User: The target is the YgjP-like metallopeptidase domain-containing protein from Eubacteriales.

Target sequence: MQNIELIRSNRKTIAIEVTKDLRVIVRAPLKVSIKEINRFVGEKSDWIEKSLKKMQERANEAPKGKALSEQDIKLLVTRAKRILPPKVDKYAKIIGVDYNHITIRLQKSRWGSCSGKGNLNFNCLLMRAPEEIIDYVVVHELCHRLEMNHSDRFWAHVERVIPDYKERRKWLKEHGSELSYM

Starting minibinder: MTEFERWMAELKRELFEAAHDLYFNGYDDIDNFLDNLKEELEEIAYDAVTEEDRRAVEALRREYESAKRDLAEE

Co-folded model of the target and the binder:
Amino acid sequence: MQNIELIRSNRKTIAIEVTKDLRVIVRAPLKVSIKEINRFVGEKSDWIEKSLKKMQERANEAPKGKALSEQDIKLLVTRAKRILPPKVDKYAKIIGVDYNHITIRLQKSRWGSCSGKGNLNFNCLLMRAPEEIIDYVVVHELCHRLEMNHSDRFWAHVERVIPDYKERRKWLKEHGSELSYM
Amino acid sequence: MTEFERWMAELKRELFEAAHDLYFNGYDDIDNFLDNLKEELEEIAYDAVTEEDRRAVEALRREYESAKRDLAEE
Repeated sequence: MQNIELIRSNRKTIAIEVTKDLRVIVRAPLKVSIKEINRFVGEKSDWIEKSLKKMQERANEAPKGKALSEQDIKLLVTRAKRILPPKVDKYAKIIGVDYNHITIRLQKSRWGSCSGKGNLNFNCLLMRAPEEIIDYVVVHELCHRLEMNHSDRFWAHVERVIPDYKERRKWLKEHGSELSYM
Repeated sequence: MTEFERWMAELKRELFEAAHDLYFNGYDDIDNFLDNLKEELEEIAYDAVTEEDRRAVEALRREYESAKRDLAEE
């Protein structure tokens, strides 16, 4: 029996996702009955089981290293609080945007975020990345002050500041998971 | 806010949040994610009535295609 998380929202179709941390998420329309959702999930049970096995196998093969200690995390947070605000101020001026405040915390799946109100969050693990990668994440989140999407216009704003952003984005895709281990 | 507008807002939010995570983390089941979003987009597009709605759908379709292109090129 799989652990199924149901999220109802304004949507027209039922969708099932299986995540790397072995969660099964069902996104469903607000008005679709539990019986219909259960029928749909039942019809997809073979796919769900195969997807879970696939994700478990990948988790078993993940790079192994010593997990970061609580002390390691505290040091990263301290460094991020020193390093990131000046970078954010620098790039905000270059891009021509404002922001509200910066929060730094440990996160499992995100390097940064920007709310519609301009609240910036950064993962302390980002301090373990090369400086050019840190710069890319800062610029990426600040550009959401101009476009709250990932359209061509958004990427044009990023490219104006960091012409090689695609290489930096690729680095995070390929190496980001390594930042959680020593 | 119309029902169409609510569907569009939710789809935009889903694309933004999922793409943001995917651009940073390289998620495993990208084909399933893209298939789910494409299906939702096509269902919403069927209900676009005004020219403004059609423009909004087309803008989101371009964002979807951009994300698909970027995520498929690993």

Expert: Structures and outcomes here are computed rather than measured, with each effect drawn from a comparison of predicted interfaces.

User: What does I30E do in the first round?

Expert: I30E is predicted to stabilize the complex greatly and becomes the incumbent. The binder's loop residue Ile30 has no steady target contact, whereas Glu30 rests against target Lys54 and Arg58, forming a salt bridge with Lys54. Engaging this target helix probably supplies the gain.

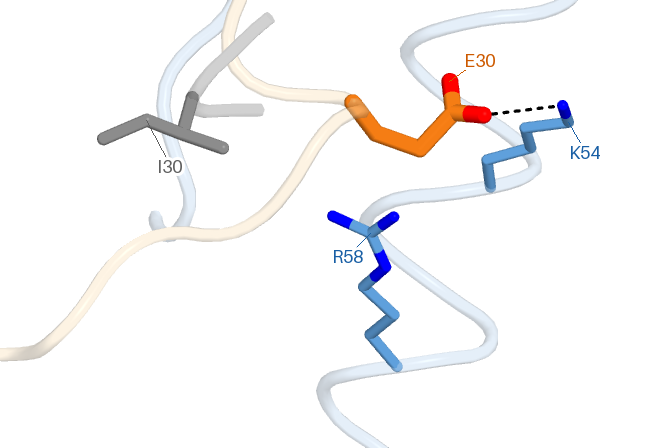
I30E beside target Lys54 and Arg58, with the old side chain gray, the new one orange and target residues blue. The close-ups each come from a single predicted structure, whose polar contacts are dashed; the text counts only contacts that most of the models share.

User: What about F16N?

Expert: F16N is predicted to destabilize the complex severely and is dropped. In binder helix 1, Phe16 nestles against target His144, Met148, Asn149 and His150. The variant has no reliable pose, plausibly because small, polar asparagine cannot cover that surface.

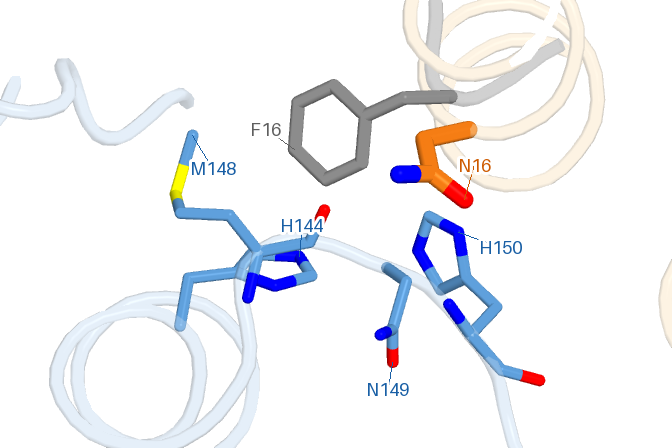
F16N overlaid on the earlier pose, with target His144, Met148, Asn149 and His150.

User: And R6L?

Expert: R6L leaves predicted stability about the same, so the incumbent stays. Arginine and leucine in helix 1 both touch target Asn10, suggesting that this contact needs no charge.

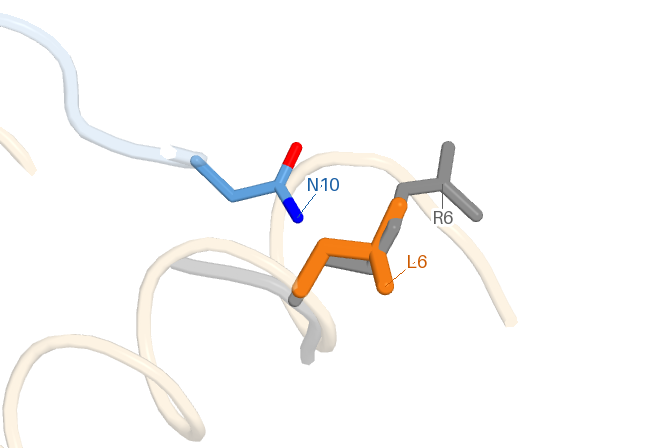
R6L next to target Asn10.

User: How does H20D fare?

Expert: A large destabilization is predicted for H20D, which is discarded. The binder's His20, in helix 1, hydrogen-bonds to target Glu141 and lies against His144 and His150. The variant cannot be placed confidently, but aspartate might repel Glu141 while losing the ring's packing.

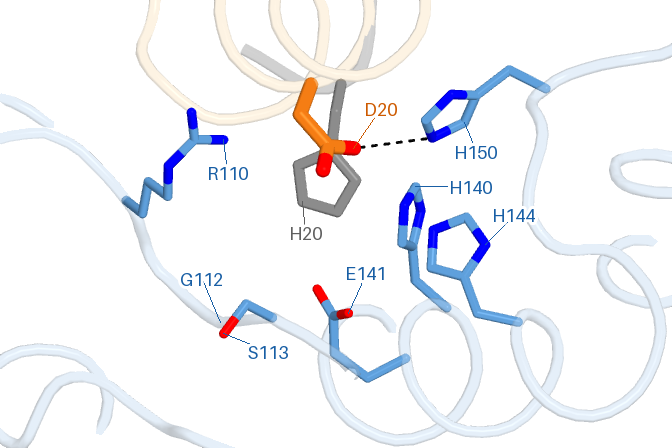
H20D among target His140, Glu141, His144 and His150.

User: What happens with F16P+N32H?

Expert: The pair is predicted to destabilize the complex sharply, and neither is kept. It removes the binder's Phe16 ring and, in helix 2, Asn32, which hydrogen-bonds to the target's Ile16 backbone and touches Trp47. No dependable pose emerges. Proline may also distort helix 1, but the histidine's share is unknown.

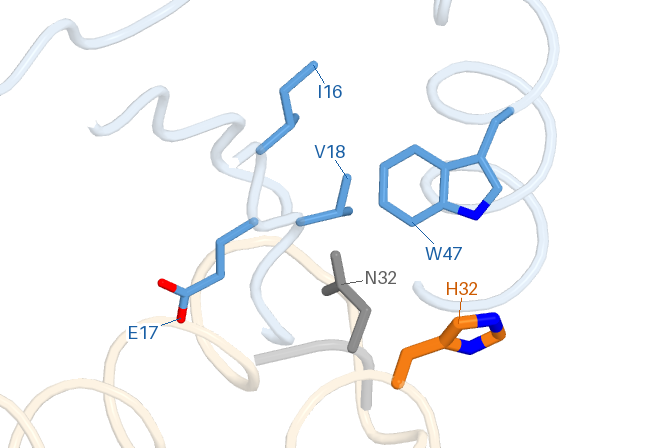
N32H overlaid on the earlier pose, near target Ile16 and Trp47.

User: What does F24Y do?

Expert: F24Y is predicted to stabilize the complex and joins the incumbent. In binder helix 1, Tyr24 keeps phenylalanine's contacts with target Trp111, Gly112, Val137, His140 and Leu172, and adds a hydrogen bond to Glu141. The hydroxyl likely explains the gain, although binder His20 loses contact with target His144.

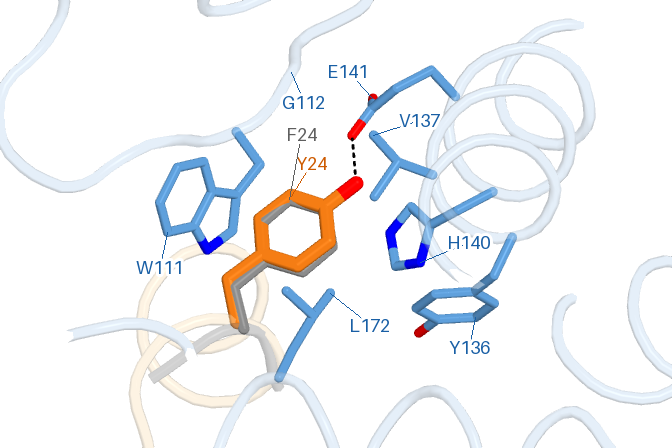
F24Y surrounded by target Trp111, Val137, His140, Glu141 and Leu172.

User: And E10H+N25D?

Expert: Strong destabilization is predicted, so both replacements are dropped. In binder helix 1, Glu10 hydrogen-bonds to target Ser9, and Asn25 to the backbone of target Ser109. Aspartate lacks asparagine's hydrogen-bond donor, but the variant's pose is uncertain and neither replacement can be singled out.

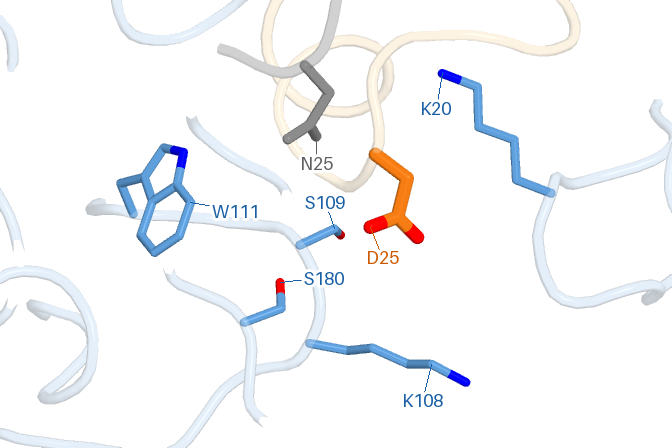
N25D overlaid on the earlier pose, near target Lys20, Ser109 and Trp111.

User: What about E14L?

Expert: Predicted stability hardly moves with E14L, and the incumbent stands. Helix 1 loses a salt bridge to target Arg11, which leucine only grazes. Binder Glu40 picks up a bridge to that arginine, perhaps compensating.

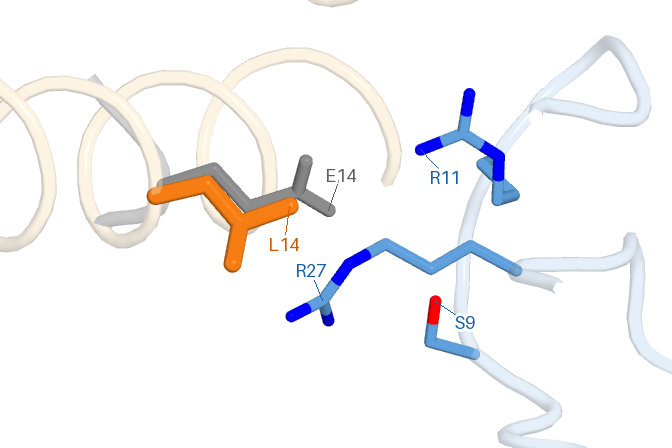
E14L with target Ser9, Arg11 and Arg27.

User: How does F33L compare?

Expert: F33L is predicted to be roughly neutral and is not kept. Either side chain in helix 2 leans on target Glu17, so the aromatic ring seems dispensable.

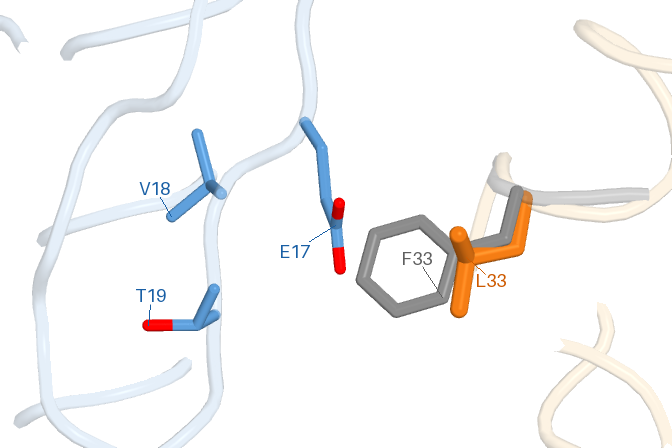
F33L beside target Glu17, Val18 and Thr19.

User: What comes of E30N+F33R?

Expert: Together they are predicted to stabilize the complex, giving a new incumbent. Binder Asn30 trades the salt bridge to target Lys54 for hydrogen bonds to Ser51's side chain and backbone, while touching Lys54 and Met55. Binder Arg33 contacts target Glu17 as phenylalanine does, now with a complementary charge. Either replacement could account for the gain.

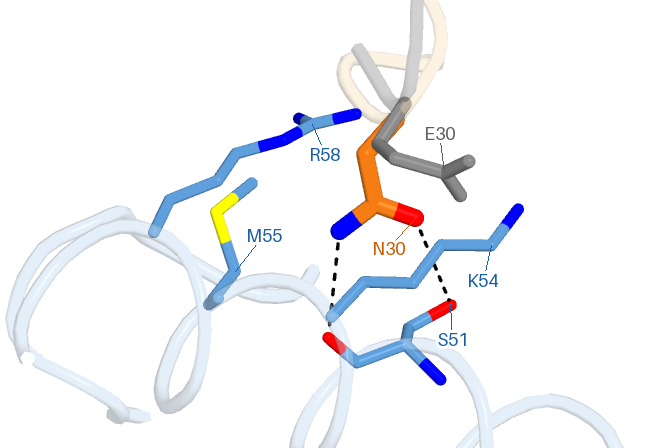
E30N with target Ser51, Lys54, Met55 and Arg58.

User: And H20N+R69Q?

Expert: This pair is predicted to destabilize the complex heavily and is discarded. No trustworthy pose results. Binder His20 bonds to target Glu141 and touches His150, whereas Arg69 in binder helix 3 merely brushes target Asp152. Given H20D, losing histidine is the likelier cause, though this round does not isolate it.

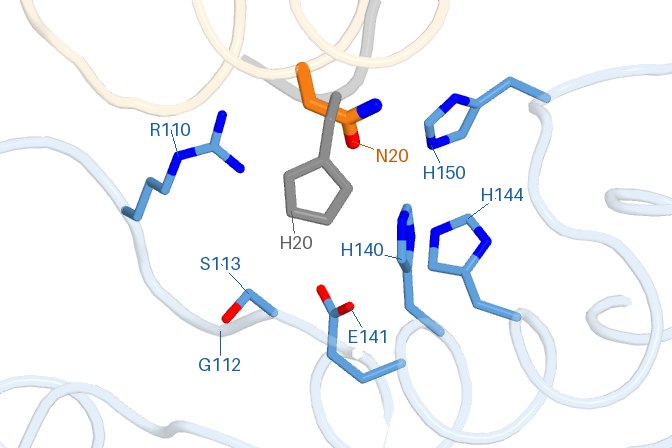
H20N overlaid on the earlier pose, among target His140, Glu141, His144 and His150.

User: What does E17I do?

Expert: E17I makes little predicted difference, so the incumbent remains. The binder's Glu17, in helix 1, forms a salt bridge with target Arg110, while isoleucine finds no lasting partner. That bridge appears to contribute little.

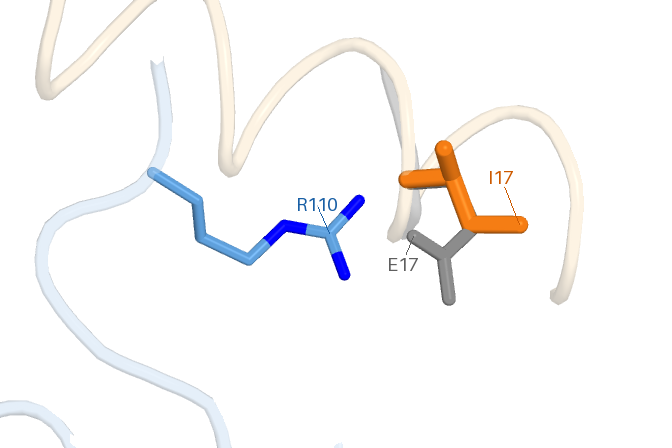
E17I near target Arg110.

User: What about G26Q?

Expert: G26Q is predicted to destabilize the complex, and glycine stays. The binder's Gly26 only skims target Lys20 and Lys173. Glutamine settles against Lys173, but binder Asn25 and Asn30 lose their hydrogen bonds to the target backbone. Glycine may permit a loop shape that positions both neighbours.

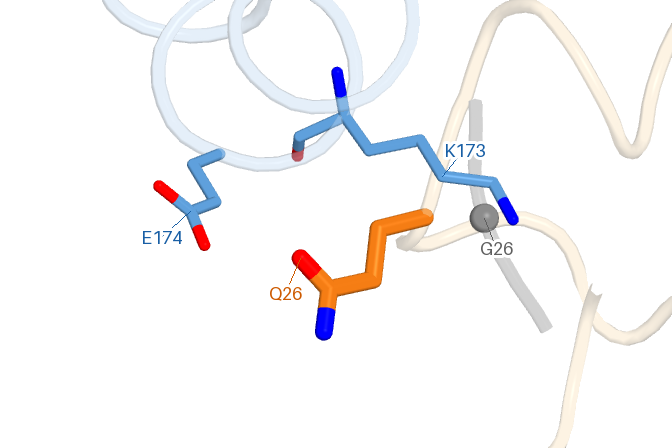
G26Q beside target Lys173 and Glu174.

User: How does E39L+D47T fare?

Expert: The complex is predicted to be about as stable, and neither is adopted. In binder helix 2, position 39 has no steady target contact either way. Thr47 gives up aspartate's salt bridge to target Lys12 but still touches it, which may suffice.

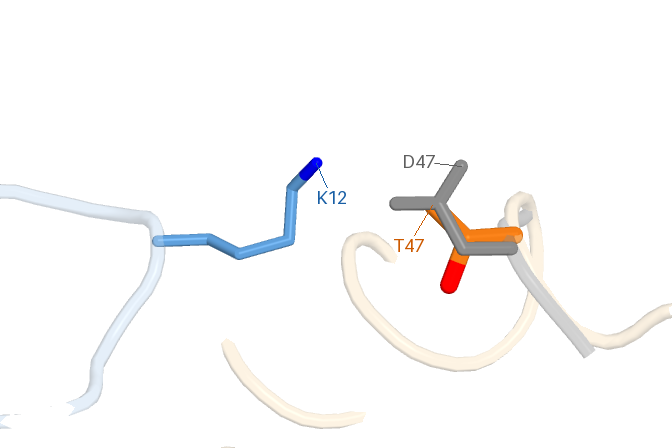
D47T next to target Lys12.

User: And N30H?

Expert: No clear change in stability is predicted for N30H, so asparagine stays. Histidine in this loop loses the hydrogen bonds to target Ser51 and retains only the Met55 contact, suggesting those bonds are optional.

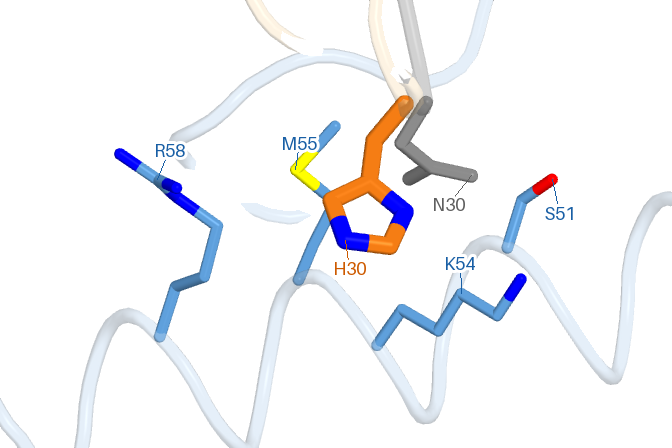
N30H with target Ser51, Lys54, Met55 and Arg58.

User: What happens with S66N?

Expert: S66N is predicted neither to stabilize nor to destabilize the complex appreciably, and is left out. Both small polar side chains hydrogen-bond from helix 3 to target Asp152.

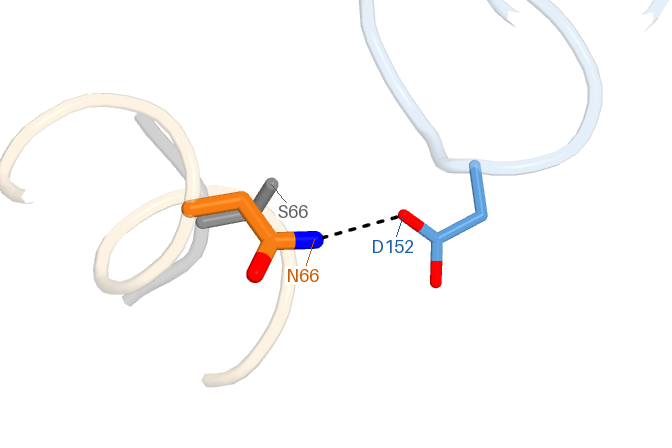
S66N beside target Asp152.

User: How about Y23F?

Expert: Predicted stability holds steady with Y23F, leaving the incumbent in place. Both rings in helix 1 sit against target His150, Trp155 and Arg169, so this hydroxyl seems to add little.

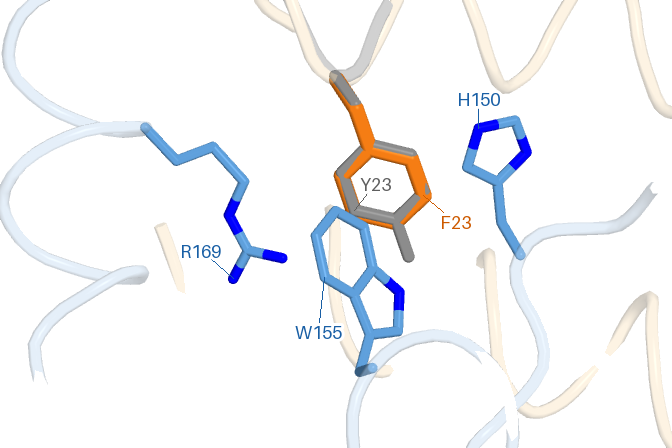
Y23F among target His150, Trp155 and Arg169.

User: What does N30L do?

Expert: N30L comes out level in predicted stability and is not carried forward. Leucine gives up the bonds to target Ser51 and lies along Lys54, Met55 and Arg58, while binder Arg33 gains a salt bridge to target Glu17. These changes may offset one another.

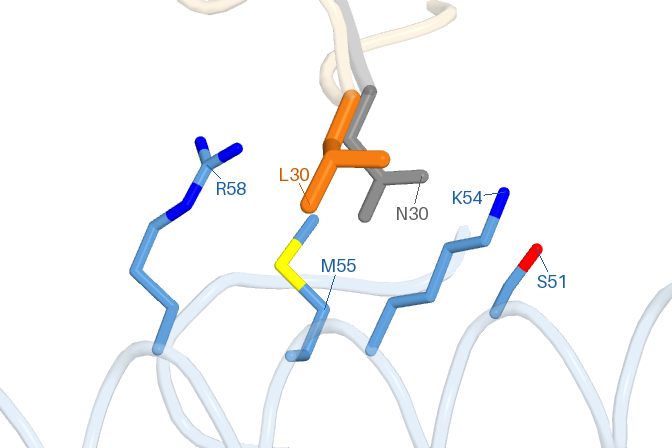
N30L facing target Ser51, Lys54, Met55 and Arg58.

User: Which design is best overall?

Expert: The incumbent carrying F24Y+I30N+F33R relative to the start ranks highest, with a complex predicted to be far more stable than the starting one.

Its sequence: MTEFERWMAELKRELFEAAHDLYYNGYDDNDNRLDNLKEELEEIAYDAVTEEDRRAVEALRREYESAKRDLAEE

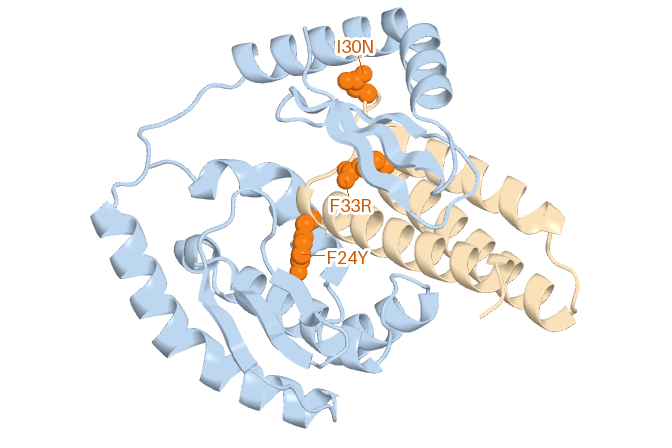
The whole final complex, with the target pale blue, the binder pale orange and side chains that differ from the start as orange spheres.

User: What does this target want from a binder?

Expert: The predictions favor a row of rings on binder helix 1: Phe16 against target His144 and Met148, His20 and Tyr24 both hydrogen-bonding to target Glu141, and tyrosine or phenylalanine at binder position 23 against target Trp155.

In the binder's loop, they favor Gly26 and a residue at 30 that reaches the target helix around Lys54 and Met55. With binder Arg33 present, asparagine, histidine and leucine serve about equally. Binder Asn32, Asn36 and Glu40 hydrogen-bond to the target backbone, though none is varied alone. Binder positions 6, 14, 17, 39, 47 and 66 tolerate the replacements tried, so a modelled salt bridge need not be important.

The predictions argue against small polar replacements for binder Phe16 or His20 and against glutamine at 26. Proline at 16 and the E10H+N25D combination also look risky, on the evidence of paired replacements only.